Editing a nanobody against an AraC/XylS-type helix-turn-helix protein

The target was an HTH araC/xylS-type domain-containing protein from Bacteroidota.

Target sequence: MTYYQHIVLNLHRRLYPNEDIRARIIQAKRYIDRHYYLALSLDKMASEVFLSKFHFIRIYRKYYGKTPYAYLKEVRLARAKELLRSGMPIKDVCYAVGFDSIPSFTRLYKEWTGTSPGKQMSNSG

Starting nanobody, numbered sequentially rather than by an antibody scheme: QVQLQESGGGLVQPGGSLRLSCAASGSIYSIPFMGWYRQPPGKQREWVATIASNGREFYADSVKGRFAISRDNAKNTVYLQMNDLKPEDTAVYYCNALSRPPLSWGQGTQVTVSS

Backbone model:
């Protein structure tokens, strides 16, 4: 490989970032979508896609516009809404979707939906 | 989209037992919540039990201690073991999965508890 070929190849690598990192971030969102109901830490999520915790948070937010943990909360709250409408009691829904505190779940649910979990159940058909 | 088929209903005396089956047309491994519901005569459909893919079980207070939900991912089947049946348990029983989009309700299986 000539000197000029080496320079061109290095410039190409700088201009077109590794598609592997993009694939890992897409896989991270799929991982959250599939495992939101488990006890997930940022360390666990980052390790599943072979990134450091700091790198994972920064790249995920850059790609998706929100942190991985913010996305996890949104997925959990969306699934909680469906379970509440099915008639499942609030405390069971809270733990089923992966929250560990009923008061915290209630506050987050109301902030996200505008409706308390209790009112959501009574409004279900 | 996965389709669900309920079976195992019948006529039983009070105190008797039945085992309901919910057979899926495809894999249930990735479905985080599978559930049983029932519609008593002249009433709205109500939640009975739910099982998560990690094996956690949830029950309505009216059936707790008498009913047991289980899942067999290898057979793509969810079961409801119903013990100590009471006349109040008379209903059409349905299974469903929490999915997007929501699954249509099936025909259900009739459970009748009478002396």
């Amino acid at each position: 490989m000539t000197y000029y070929q080496h320079i061109v190849l290095n410039l190409h690598r700088r201009l077109y970032p590794n598609e592997d990192i993009r694939a890992r971030i897409i896989q991270a969102k799929r991982y959250i979508d599939r495992h939101y109901y488990l006890a997930l830490s940022l360390d666990k999520m980052a390790s599943e896609v072979f990134l450091s915790k700091f790198h994972f948070i920064r790249i995920y937010r850059k790609y998706y516009g929100k942190t991985p943990y913010a996305y996890l909360k949104e997925v959990r709250l969306a699934r909680a809404k469906e379970l509440l409408r099915s008639g499942m009691p609030i405390k069971d829904v809270c733990y089923a979707v992966g929250f560990d505190s009923i008061p915290s779940f209630t506050r987050l649910y109301k902030e996200w939906t505008g409706t308390s979990p209790g009112k959501q159940m009574s409004n279900s058909g | 989209q996965v389709q669900l088929q309920e079976s195992g209903g019948g006529l039983v005396q009070p105190g008797g037992s039945l085992r309901l089956s919910c057979a899926a047309s495809g894999s249930i491994y990735s479905i985080p919540f599978m559930g049983w519901y029932r519609q008593p005569p002249g009433k709205q459909r109500e939640w009975v039990a739910t099982i998560a893919s990690n094996g956690r079980e949830f029950y309505a207070d009216s059936v707790k201690g008498r009913f047991a939900i289980s899942r067999d991912n290898a057979k793509n089947t969810v079961y409801l073991q119903m013990n100590d049946l009471k006349p109040e348990d008379t209903a059409v029983y349905y299974c469903n999965a929490l999915s997007r989009p929501p699954l249509s309700w099936g025909q259900g299986t009739q459970v009748t508890v009478s002396s």

All structures and outcomes here were computed, and none was confirmed by experiment.

1. The first mutant changed F to E at position 33, S to L at 53, F to L at 58 and L to I at 98. In the parent, F33 touched target Y36, L83 and A96, S53 hydrogen-bonded to target Y37, F58 lay on target M88, D92 and A96, and L98 met target E82 and L83. As a result of these edits, much predicted affinity was lost. No reliable pose emerged, though a charge facing a hydrophobic patch was one plausible cause.

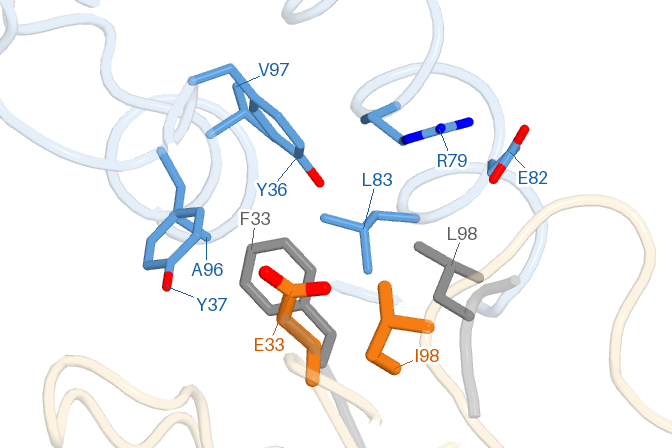
F to E at 33 and L to I at 98 on the parent's pose, with old side chains gray, new ones orange and target residues, including Y36, E82 and L83, blue. Only one of the repeated predictions is pictured each time, with dashes for its possible hydrogen bonds; a bond that most other predictions lack is treated as absent in the text.

2. F to L at positions 33 and 58 replaced the rings resting on target L83 and M88 and their neighbors. Computed binding was far weaker, and the binder could not be placed with confidence. Leucine is also hydrophobic, so shape probably mattered at one site or both.

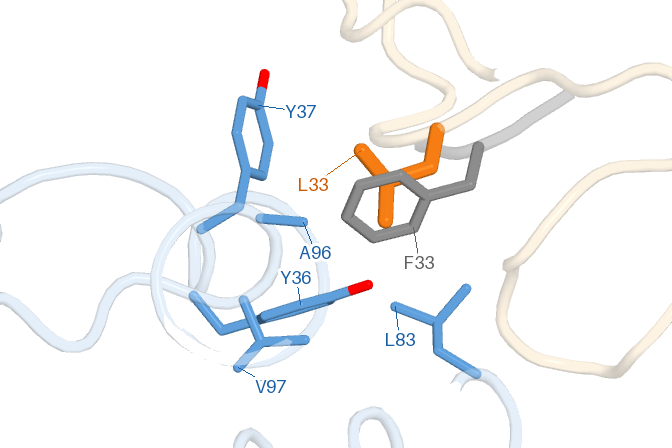
F to L at 33, beside target Y36, L83 and A96.

3. In CDR3, S to D at position 99 came with R to I at 100. S99 had grazed target E82, while R100 formed a salt bridge with it, close to the like charge of target R79. With these edits, the binder was expected to bind much less tightly. The pose was uncertain, but a more negative loop may have suited E82 poorly.

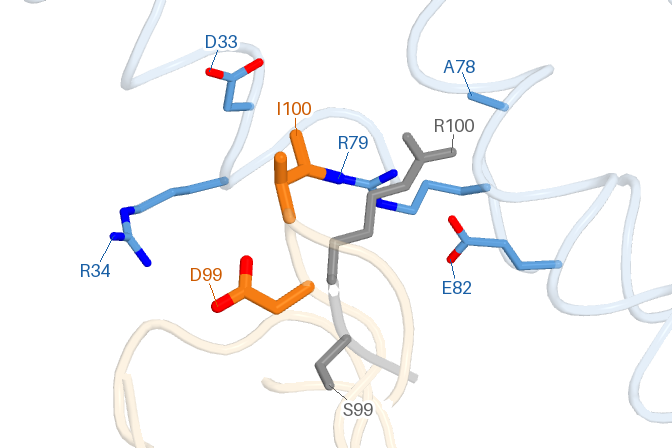
S to D at 99 and R to I at 100, near target R79 and E82.

4. In CDR1, S to G at position 30 came with F to V at 33. S30 had no steady contact, and F33 touched target Y36, L83 and A96. The predicted consequence for complex formation was a large gain, and this mutant became the parent. V33 kept only L83, but binder Y29 reached target R34, binder Y37 hydrogen-bonded to target S86, and W47 traded target G87 for D92. R100 also no longer sat close to target R79. A smaller side chain, a more flexible loop or both may have let the binder settle differently.

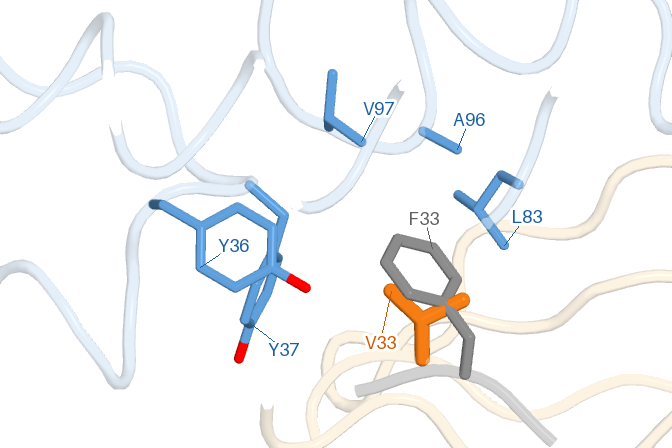
F to V at 33, beside target Y36, L83 and A96.

5. Next came P to A at position 102 and L to N at 103. P102 had brushed target E82, and L103 both packed and made a backbone hydrogen bond there. Should the binder carry these edits, the prediction ran, its affinity would fall steeply. No dependable pose remained. Losing leucine's packing or proline's stiffness could have unsettled CDR3.

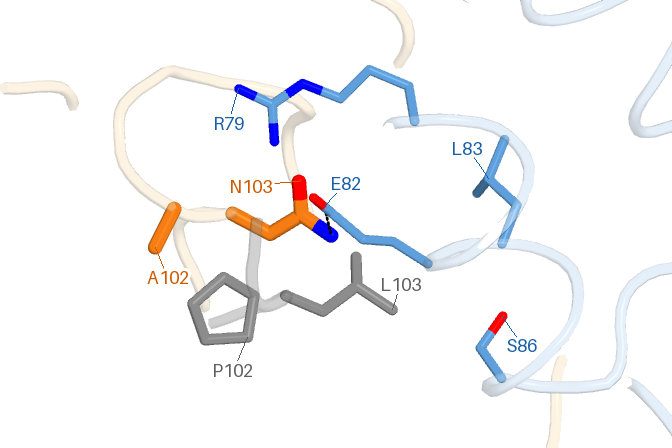
P to A at 102 and L to N at 103, near target E82 and S86.

6. This mutant changed P to T at position 32 and S to D at 99. P32 had rested on target Y36 and Y37, and S99 made a backbone hydrogen bond to target R79. This form was modelled to grip more tightly and became the parent. T32 kept both tyrosine contacts, hydrogen-bonded to Y36 and reached target R34, while D99 only skimmed R79. Binder Y29 gained packing on target D33 and hydrogen bonds with D33 and R34, although S53 lost its bond to target Y37. Threonine's hydroxyl was a plausible contributor. Since D99 was tolerated here, suspicion for mutant 3 shifted toward the edit at 100.

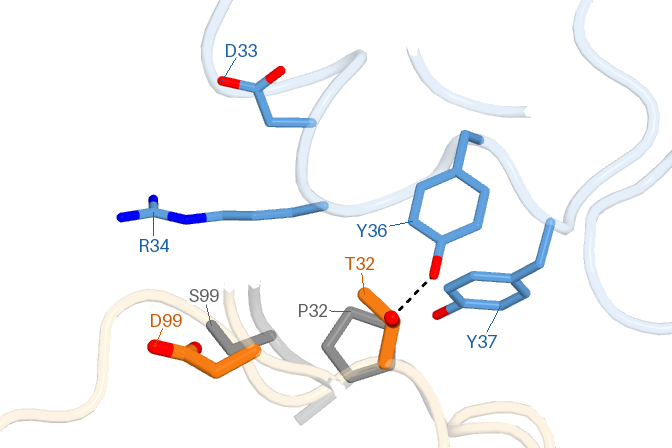
P to T at 32 and S to D at 99, with target R34, Y36 and Y37.

7. The edits were T to F at position 50, N to M at 54, N to T at 96 and L to S at 103. On the target, T50 had touched M88, N54 met Y37 and L38, N96 grazed S86, and L103 held E82. As a result, predicted affinity dropped sharply. Without a trustworthy pose, crowding at 50 and lost packing at 103 were only guesses.

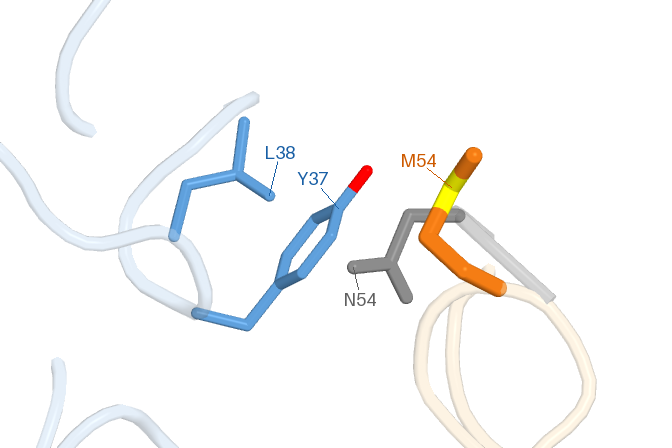
N to M at 54, beside target Y37 and L38.

8. T to E at position 32 was paired with F to L at 58. T32 had hydrogen-bonded to target Y36, and F58 covered target M88, D92, Y95 and A96. Binding was computed to be far weaker, with no clear pose. Every mutant with L58 had now fared badly, suggesting that this patch favored a broad ring, though the edit never came alone.

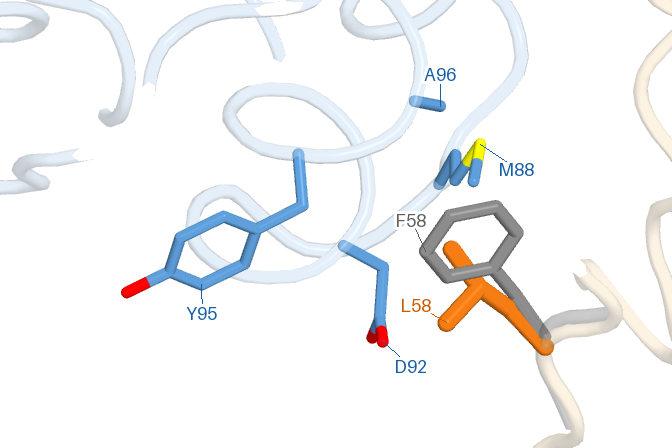
F to L at 58 on the parent's pose, with target M88, D92, Y95 and A96.

9. Y to F at position 29 came with R to Y at 56. Y29 had packed against target R30, D33 and R34, hydrogen-bonding to D33 and, through backbone, to R34. R56 hardly reached target Y95. With this pair, the binder was expected to bind far less tightly. No convincing pose was found. Phenylalanine lacks the hydroxyl for the D33 bond, but the edit at 56 could also have been responsible.

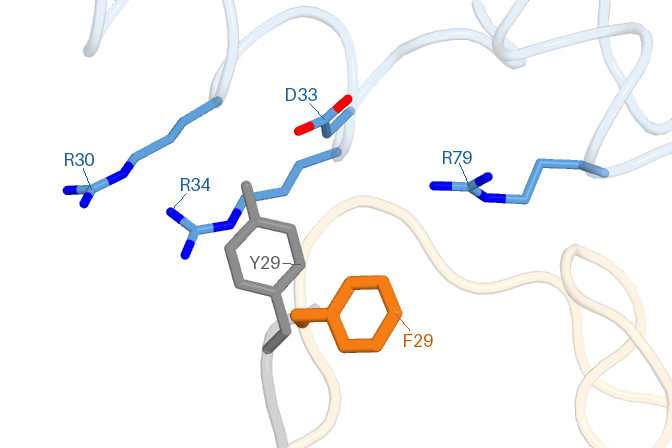
Y to F at 29 on the parent's pose, with target R30, D33 and R34.

10. Y to D at position 29 and T to N at 32 replaced the hydrogen-bond partners of target D33 and Y36. The modelled consequence for complex formation was a loss. D29 formed a salt bridge with target R34 but gave up tyrosine's other contacts, and N32 touched target Y36 and Y37 without the hydrogen bond. Elsewhere, binder Q44 bonded to the backbone of target G125, and binder K64 approached the like-charged target K91. Sparser CDR1 contacts may have outweighed the new bridge.

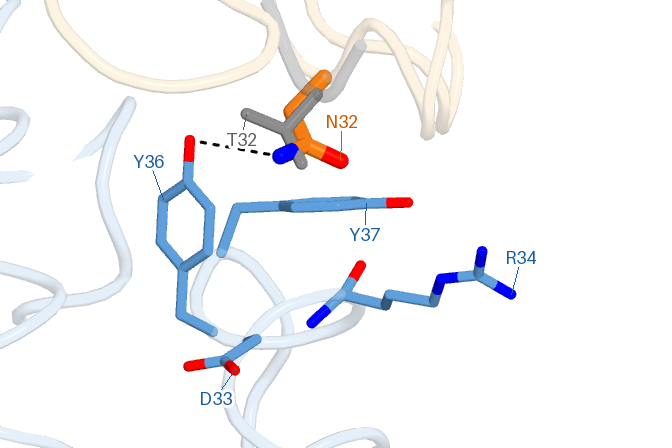
T to N at 32, beside target R34, Y36 and Y37.

11. Y to F at position 29 returned, now with S to R at 53. Y29 had bonded to target D33, and S53 lay against target Y37. Should the binder carry both, its affinity was predicted to fall a long way. The pose was unresolved. A second setback with F29 hinted that a polar group mattered there, although arginine's bulk was another candidate.

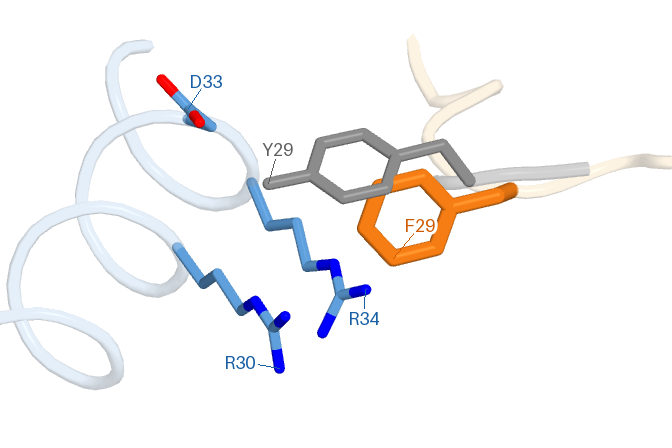
Y to F at 29, overlaid on the parent beside target R30, D33 and R34.

12. This mutant changed N to D at position 96 and L to R at 103. N96 had brushed target S86, and L103 sat against target E82. This form gripped far less tightly in the prediction and had no settled pose. Arginine might seem a natural partner for E82, but leucine's nonpolar packing may have mattered more, or the charge at 96 was poorly accommodated.

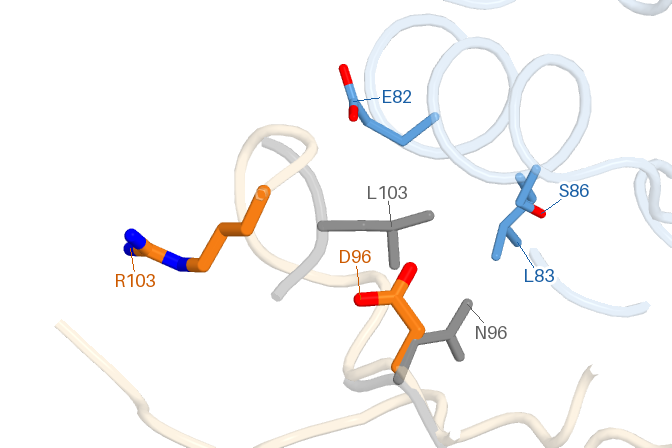
N to D at 96 and L to R at 103 on the parent's pose, with target E82, L83 and S86.

13. The edits were Y to W at position 29, D to R at 99, P to F at 102 and L to F at 103. Y29 had engaged target R30, D33 and R34, D99 skimmed target R79, and P102 grazed target E82, which L103 held. As a result of these edits, a great deal of predicted affinity was lost. Every replacement was larger, so crowding was plausible, but there was no reliable pose to check.

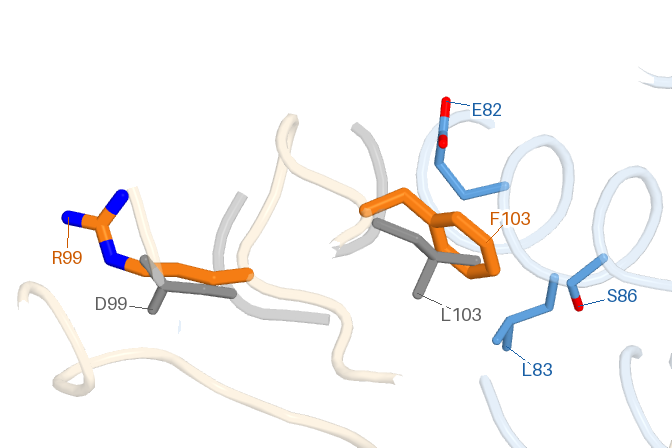
D to R at 99 and L to F at 103 on the parent's pose, with target E82, L83 and S86.

14. This mutant combined Y to D at position 29, A to V at 52, S to K at 53 and E to A at 57. Y29 had engaged target R30, D33 and R34, S53 touched target Y37, and A52 and E57 made no lasting contact. Computed binding was tighter, and this became the parent. D29 made a salt bridge and a backbone hydrogen bond with R34. V52 reached target Y37 and A96, K53 stayed on that tyrosine, and V33 regained packing on target L83. Unlike in mutant 10, D29 came with T32 intact and extra nonpolar contact at 52, either of which might explain the difference.

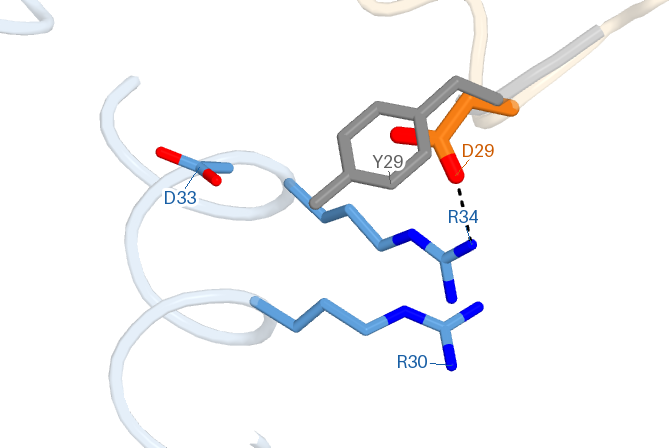
Y to D at 29, beside target R30, D33 and R34.

15. T to E at positions 32 and 50 replaced one threonine touching target R34, Y36 and Y37 and another touching target M88. With these edits, the binder was expected to bind much less tightly. It could not be placed reliably. Long, charged side chains probably fitted poorly against the tyrosines and methionine.

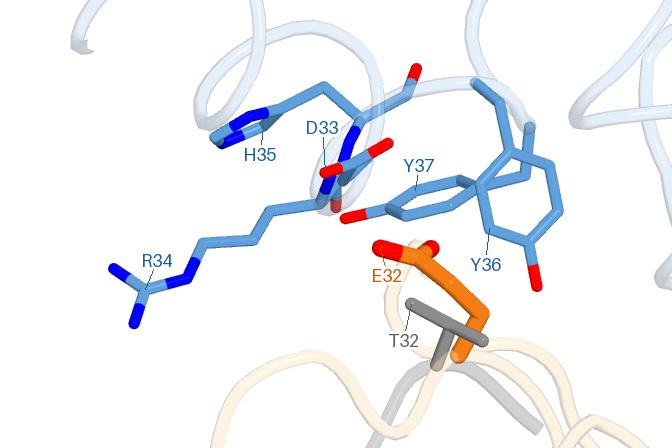
T to E at 32 on the parent's pose, with target R34, Y36 and Y37.

16. D to Y at position 29 came with P to G at 102. D29 had paired with target R34, and P102 lightly touched target E82. The predicted consequence for complex formation was little or no difference, so the parent stayed. Y29 recovered its packing on target D33 and R34 and its hydrogen bond to D33, while G102 still grazed E82. Binder P101 came off target R79 and E82, and L103 lost its backbone bond. Tyrosine and aspartate may have been comparable at 29, or changes in the two loops may have cancelled.

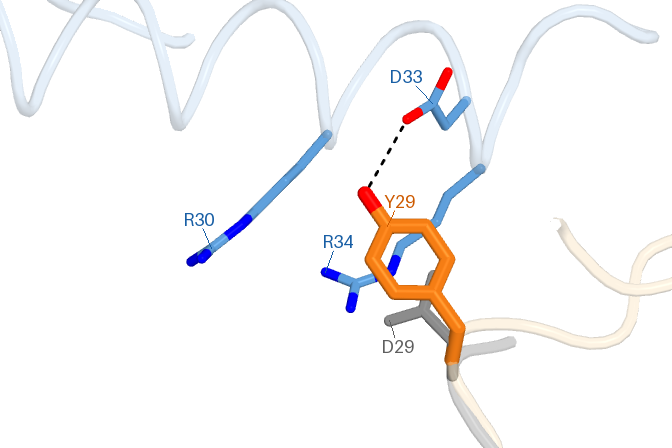
D to Y at 29, beside target R30, D33 and R34.

17. V to L at position 33 came with V to A at 52. V33 had packed against target L83, and V52 against target Y37 and A96. This form was modelled to grip about as tightly, and the parent was kept. L33 only brushed target Y36, L83 and A96, and A52 kept Y37 alone. In CDR3, D99 gained a backbone bond to target R79, P101 traded R79 for target A78, and L98 left target E82. Leucine's acceptability at 33 here pointed toward position 58 in mutant 2, although the background differed.

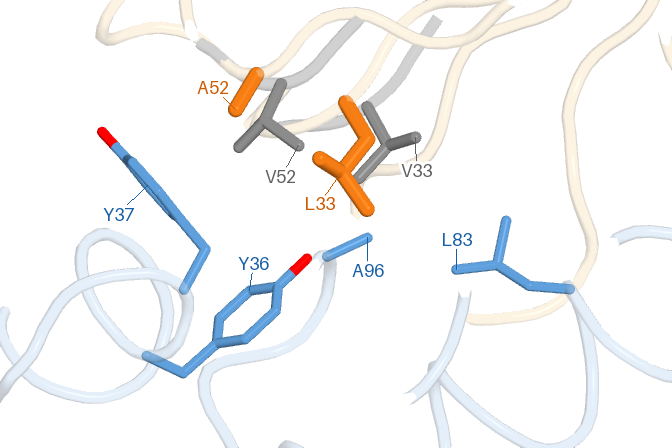
V to L at 33 and V to A at 52, with target Y36, Y37, L83 and A96.

The best design was mutant 14, predicted to bind far more tightly than the start. It carried G30 and V33 from mutant 4, T32 and D99 from mutant 6, and its own D29, V52, K53 and A57.

Final sequence: QVQLQESGGGLVQPGGSLRLSCAASGSIDGITVMGWYRQPPGKQREWVATIVKNGRAFYADSVKGRFAISRDNAKNTVYLQMNDLKPEDTAVYYCNALDRPPLSWGQGTQVTVSS

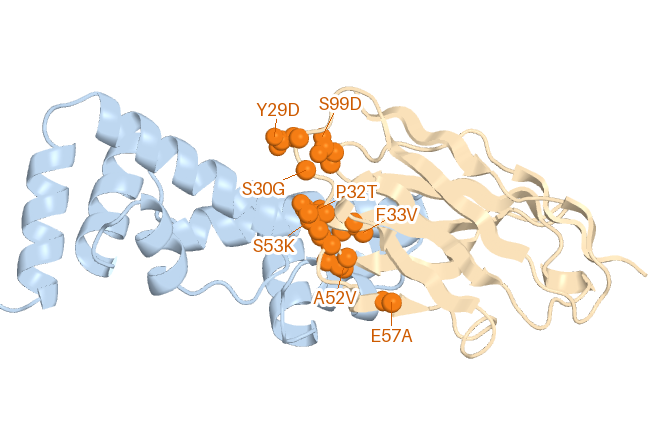
The final complex, with the target pale blue, the binder pale orange and side chains that differ from the start as orange spheres.

Against target D33, R34 and Y36, the predictions favored a polar partner at binder position 29, either aspartate or tyrosine, and threonine's compact hydrogen-bonding side chain at 32. Against target Y37, L83 and A96, they favored modest aliphatic residues at 33 and 52, with K53 and N54 also lying along that tyrosine.

They also favored keeping binder W47, T50 and the aromatic F58 around target M88, binder Y37 and W105 on target S86, and nonpolar L98, P101 and L103 along the target helix bearing R79 and E82. Of these, the framework aromatics and P101 were never edited, so their case rested on contacts alone.

The predictions disfavored mutants with glutamate at 32, 33 or 50, phenylalanine or tryptophan at 29, leucine at 58, isoleucine at 100, or any tested replacement of L103. Because edits always came in groups, each of these preferences remained an inference.